# A helical minibinder for an RlpA-like double-psi beta-barrel

The target is an RlpA-like protein double-psi beta-barrel domain-containing protein from Leotiomycetes.

Target sequence: MKITNFLYGVVAAIALLSGTADAISGVATYYSQQDAAGSCGVYHHDNEYIVALGYGWGHNSYCGRRVNIRNPKNGRFIQAVVADTCPGCEKTKLDVSEGLYVALVGELGLDPFAIDWNFA

Starting binder sequence: GLLREVLEEVKEELKEKYRDFLERYELEEDLDELFEQLMEARSKEEIYDVIEEAFKVMAEGLGKADRQILRRMGHILEKAIDEAFAEMQ

Predicted structure:
Amino acid sequence: MKITNFLYGVVAAIALLSGTADAISGVATYYSQQDAAGSCGVYHHDNEYIVALGYGWGHNSYCGRRVNIRNPKNGRFIQAVVADTCPGCEKTKLDVSEGLYVALVGELGLDPFAIDWNFA
Amino acid sequence: GLLREVLEEVKEELKEKYRDFLERYELEEDLDELFEQLMEARSKEEIYDVIEEAFKVMAEGLGKADRQILRRMGHILEKAIDEAFAEMQ
């Protein structure tokens, strides 16, 4: 079945390329919600998986949007939700909740940490 | 116009609420510059470009706790700007 093997190989190659074409190489830092709602207007606990974006993404344009975050050192992959704005963050940086940081990195206290991420 | 009046009120509110923070880090002049540029902005997009650049400068050298104060200042400013634009529509 030479044609089916060729088509299967082509489809697999296209899927692999599509899966990494839009990844952003950046860094994660972390912050506490401190019992305050983020700029999107919804309160989240520090153990929820949320991110704050820099102003360069537009004001609140991505509220509620899902993001895929990858730790290239350990292979962890976690989805999170945009819930806030990070003053002073570059577009490639995510300021994440403490719980999300622990889930990605294993502990607090060592930021920034290199990540790859993309909007879902 | 309405946006200028809102910006003047917000500037004074931030200076009053965060006087000690602004003095400690010598950010009063940076805040003044931000608001001068905001008053010259011609679009919502330009307003947020100005905010982005100003907050990058103000955030340099701040630790996590102080960045949280800056975040709260940003939320106050953003809310006031959003309300002003909503009323203008």

All structures and binding effects described here are computed, and only experiments could confirm them.

## Helix 3 and the target's Tyr55

The first variant is I51R, in the binder's helix 3, where Ile51 packs against the target's Tyr55. Predicted binding is essentially unchanged, and the starting design remains the baseline. Arginine preserves the packing and adds a hydrogen bond to the target's His59. An extra polar contact may only repay the cost of immobilizing a flexible side chain.

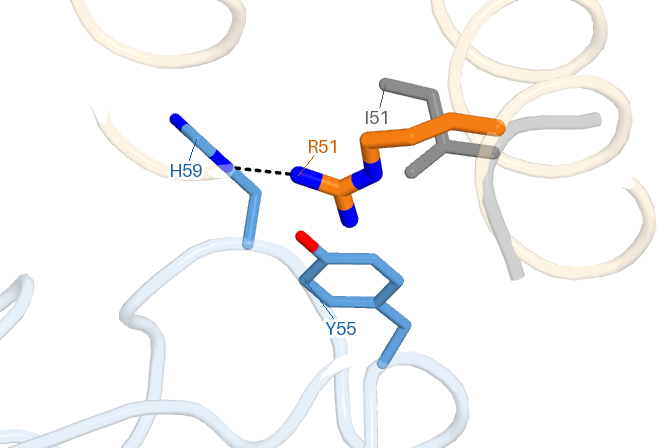
I51R beside the target's Tyr55 and His59, with the old side chain in gray, the new one in orange and target residues in blue. These views use one predicted model apiece and draw its polar contacts as dashes; a bond that most other predictions lack is treated as absent in the text.

F55Y adds a hydroxyl to the binder's Phe55, which rests on the target's Tyr55 and Pro87. This variant is predicted to bind worse. The new ring touches Pro87 and Gly88 but leaves the target's tyrosine, perhaps because accommodating the hydroxyl displaces it.

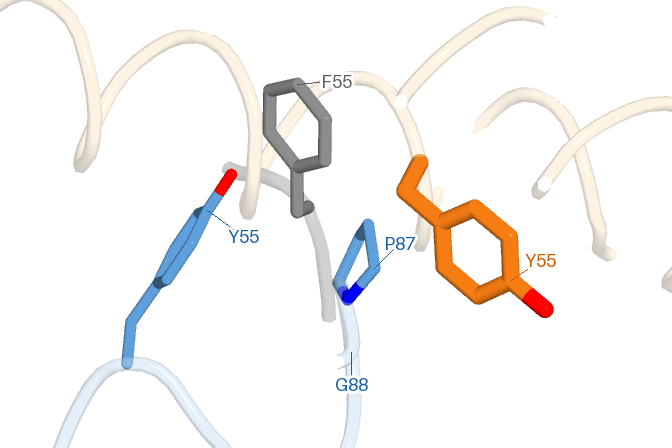
F55Y with the target's Tyr55, Pro87 and Gly88.

## The arginines of helix 4

R72T replaces a binder arginine that only grazes the target's Gln34. Predicted affinity decreases sharply, and no reliable bound arrangement emerges. So marginal a contact does not explain the loss, though a beta-branched threonine could unsettle the helix.

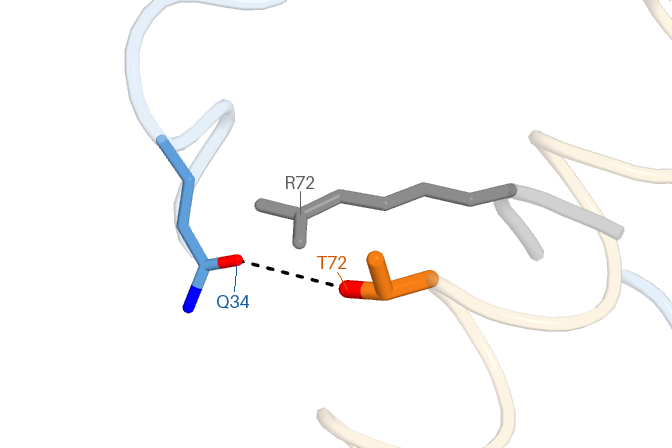
R72T near the target's Gln34.

R71M alters the neighboring binder residue. Arg71 packs on the target's Tyr31 and Pro87, donates a hydrogen bond to the Thr85 backbone and forms a salt bridge with Asp95. Predicted binding is reduced. Methionine retains the packing but neither polar interaction, and the binder's Tyr48 and Gln68 also lose hydrogen bonds. Nonpolar contact alone seems insufficient here.

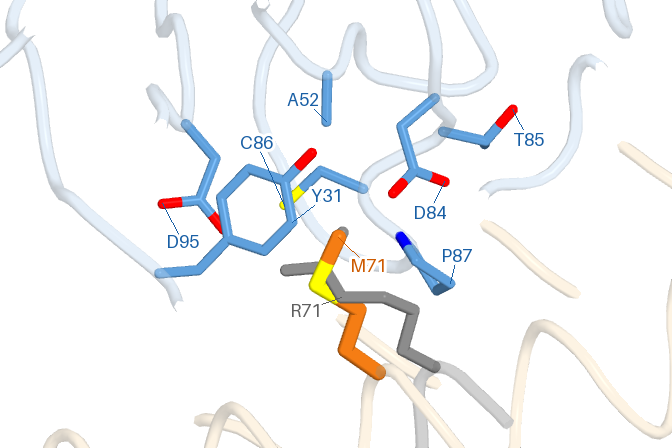
R71M among the target's Tyr31, Thr85, Pro87 and Asp95.

R71K keeps a positive charge at the same position, where arginine pairs with the target's Asp95. The variant is predicted to bind far worse, and its placement on the target is uncertain. Lysine is shorter and lacks the flat guanidinium group, so it probably cannot engage the carboxylate and the backbone together.

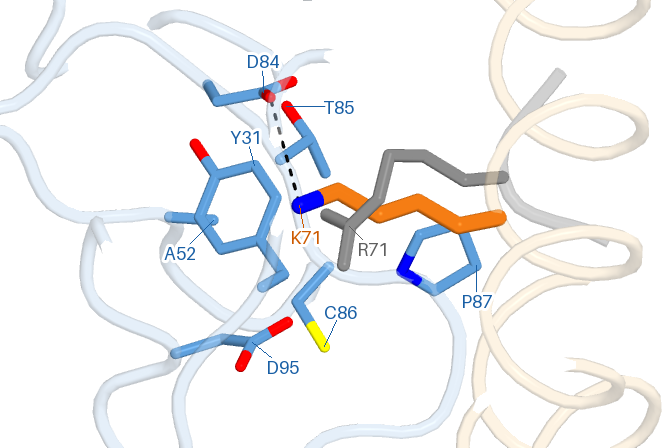
R71K with the target's Asp84, Thr85 and Asp95.

## The aromatic contact at the target's His59

Y48F removes the hydroxyl from the binder's Tyr48 in helix 3, which packs on the target's Tyr55 and His59 and hydrogen-bonds to the latter. Predicted affinity increases, and this variant becomes the baseline. Phe48 lies against His59 alone. The contacts offer no clear explanation, but the old hydrogen bond may not have compensated for stripping water from the hydroxyl.

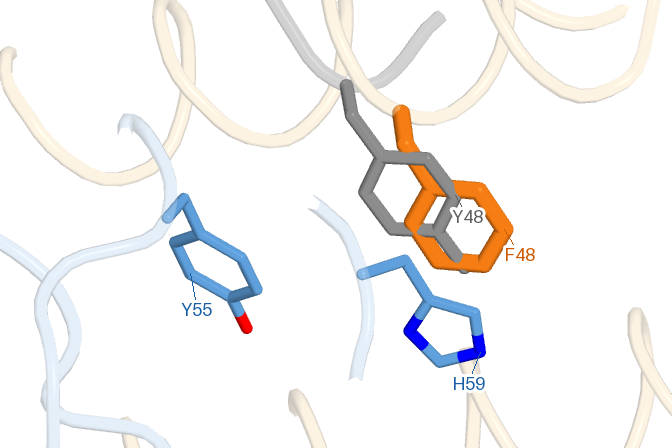
Y48F beside the target's Tyr55 and His59.

## Helix 4 and the target's aspartates

R71Y puts an aromatic ring in place of the binder's Arg71, which in the new baseline forms salt bridges with both Asp84 and Asp95 of the target. Predicted binding is greatly reduced. The tyrosine settles on the target's Cys86, Pro87 and Gly88, and the binder shifts, gaining contacts elsewhere while its His75 leaves the target's Gly38 and Ser39. A bulky neutral ring appears to be a poor partner for this acidic site.

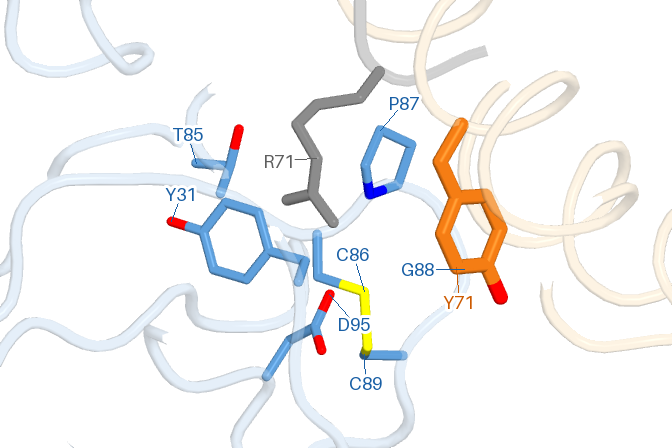
R71Y with the target's Tyr31, Cys86, Pro87, Gly88 and Asp95.

K64R changes the binder's Lys64, which packs on the target's Tyr30, hydrogen-bonds to its backbone and pairs with Asp111. Predicted affinity stays about the same, so lysine is retained. Arginine keeps the packing and the salt bridge and also hydrogen-bonds to Tyr30. Unlike position 71, this site seems to accept either basic side chain.

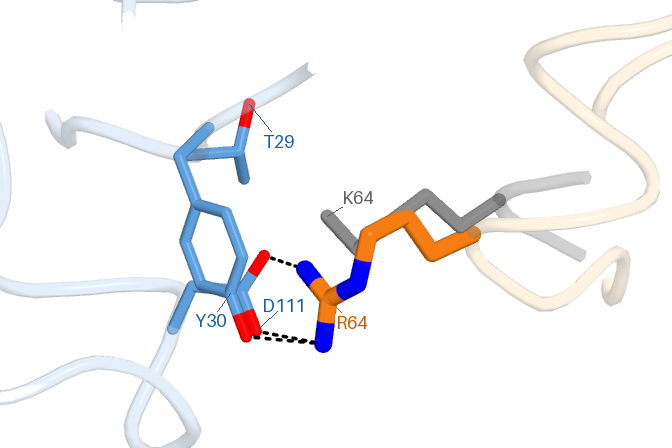
K64R with the target's Tyr30 and Asp111.

## Either side of the target's Thr85–Gly88 loop

E52S shortens the binder's Glu52, a helix 3 residue that packs against the target's Tyr55. Predicted affinity decreases, and the replacement is not kept. Serine makes only faint contact with Tyr55 and Gly88. Meanwhile, the binder's His75 and Glu78 gain hydrogen bonds to the target's Thr85, and His75 loses its packing on Gly38 and Ser39. In this setting, the small side chain may leave Tyr55 poorly supported.

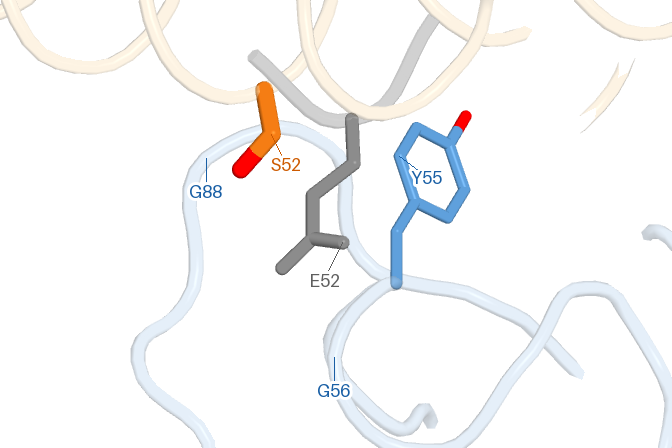
E52S near the target's Tyr55, Gly56 and Gly88.

H75K replaces the binder's His75 in helix 4, which lies against the target's Gly38 and Ser39 and hydrogen-bonds to Asp84 and the Ser39 backbone. Predicted binding is greatly improved, making Y48F+H75K the baseline. Lys75 forms a salt bridge with Asp84, hydrogen-bonds to both the side chain and the backbone of Thr85, and packs on Pro87. The binder's Arg67 also gains a salt bridge to the target's Asp111. Lysine's reach and dependable positive charge probably suit this oxygen-rich site better than a short, mostly neutral histidine.

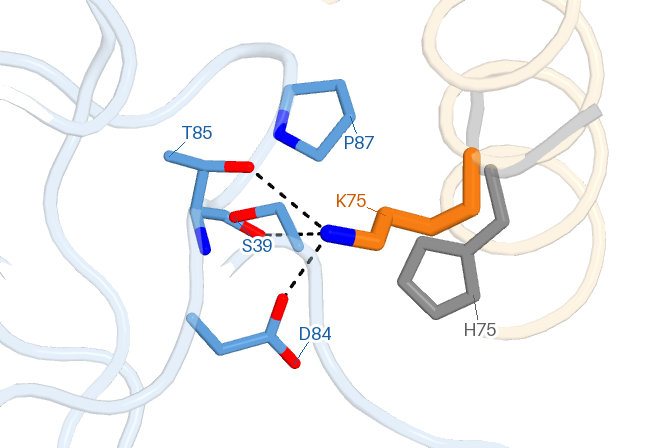
H75K with the target's Ser39, Asp84, Thr85 and Pro87, the old binder being superimposed on the new pose.

## The helix 3 face

F55M exchanges the binder's Phe55, now touching only the target's Pro87, for a flexible nonpolar residue. Predicted binding is effectively unchanged, and phenylalanine stays. Methionine covers the same proline, suggesting that this contact needs a hydrophobic surface but not necessarily a ring.

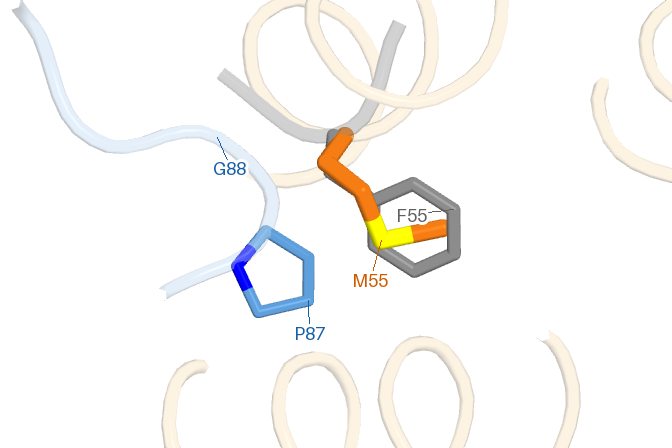
F55M beside the target's Pro87 and Gly88.

D49F places a ring at the binder's Asp49, which scarcely reaches the target's Tyr55. The variant is predicted to bind about as well as the baseline and is not adopted. Phe49 finds no consistent partner on the target, so the added hydrophobic surface presumably goes unused.

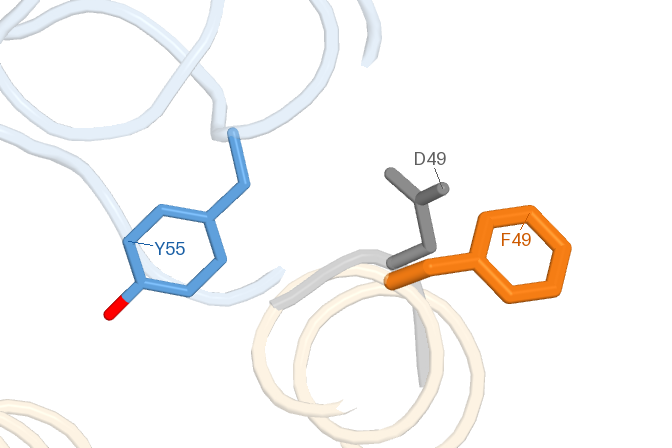
D49F near the target's Tyr55.

E52S is next made in the baseline containing Lys75. Here the binder's Glu52 packs on the target's Tyr55 and Gly88 and hydrogen-bonds to the Gly56 backbone. Predicted affinity increases, and the replacement joins the baseline. Ser52 gives up both glycine contacts but packs on Tyr55, which it hardly touched in the earlier variant. The two backgrounds differ only at binder position 75, so Lys75 may seat the binder in a way that lets a small residue fit. A replacement that is unfavorable in one context can be worth revisiting after another change.

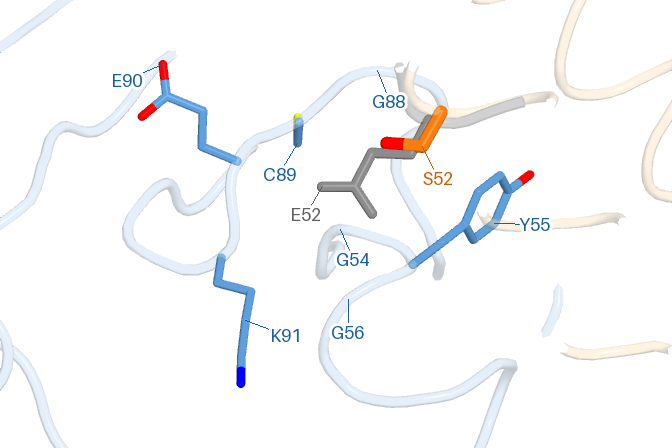
E52S with the target's Tyr55, Gly56 and Gly88.

## The polar network of helix 4

R71A truncates the binder's Arg71, which packs on the target's Tyr31, bridges Asp84 and Asp95 and bonds to the Thr85 backbone. This variant is predicted to bind worse. Alanine merely brushes Pro87, and a new salt bridge from the binder's Lys56 to the target's Glu90 does not make up the difference. Arginine's polar network thus seems to matter even with Lys75 nearby.

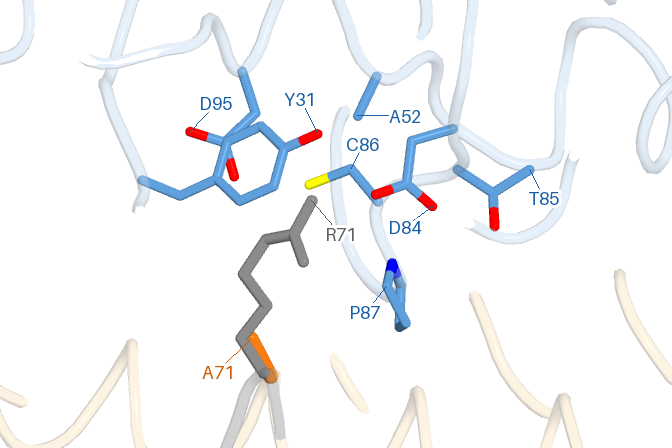
R71A with the target's Tyr31, Asp84, Thr85, Pro87 and Asp95.

E78Y replaces the binder's Glu78, which hydrogen-bonds to the target's Tyr55, His59 and Thr85 while lying close to the like-charged Asp84. Predicted affinity decreases steeply. Tyrosine packs against Tyr55, His59, Thr85 and Pro87 but makes none of the hydrogen bonds. The binder's Lys75 also loses its bond to the Thr85 backbone, and Ser52 comes away from the target's Tyr55. The carboxylate's hydrogen bonds apparently outweigh any repulsion from Asp84, and the ring may crowd the interface as well.

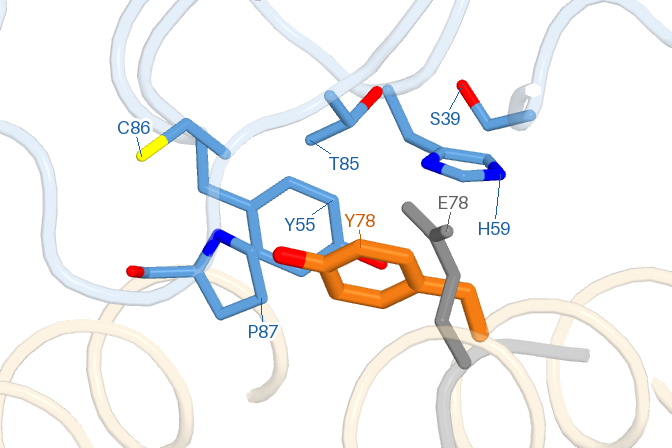
E78Y among the target's Tyr55, His59, Thr85 and Pro87.

K75N substitutes a short, neutral amide for the binder's Lys75, which engages the target's Asp84, Thr85 and Pro87. Predicted binding is strongly reduced. Asparagine barely reaches Thr85 and Pro87, and the salt bridge and hydrogen bonds disappear. As the comparison with histidine also suggests, polarity without length and charge seems inadequate here.

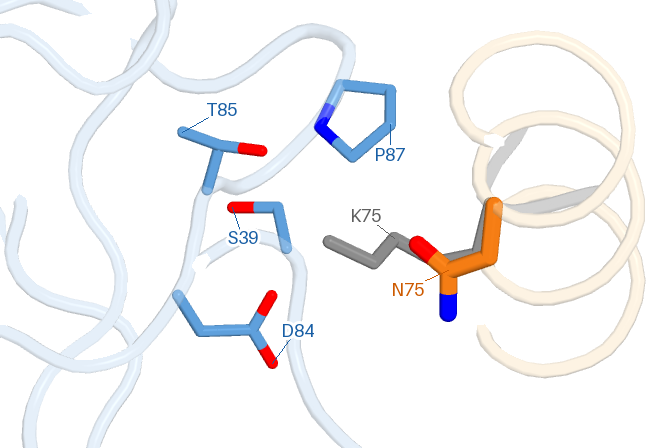
K75N with the target's Asp84, Thr85 and Pro87.

## The assembled interface

The best design overall is Y48F+E52S+H75K. It is predicted to bind far better than the starting design, and its interface is modelled with confidence.

Final binder sequence: GLLREVLEEVKEELKEKYRDFLERYELEEDLDELFEQLMEARSKEEIFDVISEAFKVMAEGLGKADRQILRRMGKILEKAIDEAFAEMQ

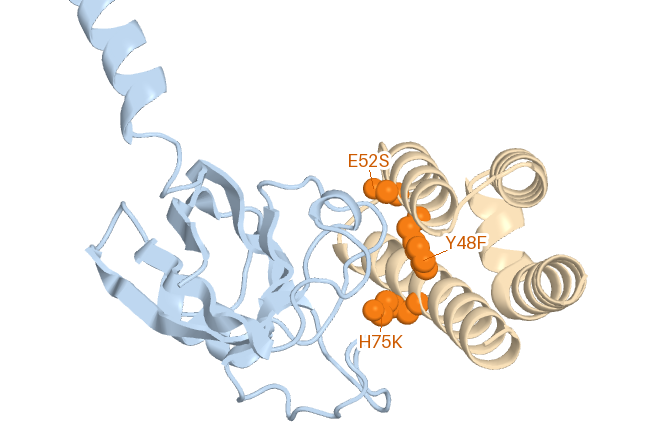
The final complex, with the target in pale blue, the binder in pale orange and the side chains that differ from the start as orange spheres.

## What the target asks of a binder

The predictions favor a precise polar network along the binder's helix 4. Position 71 calls for arginine, reaching the target's Asp84, Asp95 and Thr85 backbone. Position 75 does best with lysine, joining Asp84 to Thr85 while covering Pro87. Glutamate at 78 links the target's Tyr55, His59 and Thr85, and either lysine or arginine at 64 serves Tyr30 and Asp111. The binder's Gln68 and Asp82 add hydrogen bonds to the target's Tyr30 backbone and His59, respectively, though neither is varied here.

On helix 3, the predictions favor mainly nonpolar packing around the target's Tyr55, His59 and Pro87. That means phenylalanine at binder position 48, isoleucine or arginine at 51, and phenylalanine or methionine at 55. Serine at 52 is favored only in the background containing Lys75.

The replacements to avoid, by the same predictions, are tyrosine at binder positions 48, 55, 71 and 78, lysine, methionine or alanine at 71, short polar residues at 75, and threonine at 72. An added hydrogen bond at 51 or added hydrophobic bulk at 49 brings no expected gain.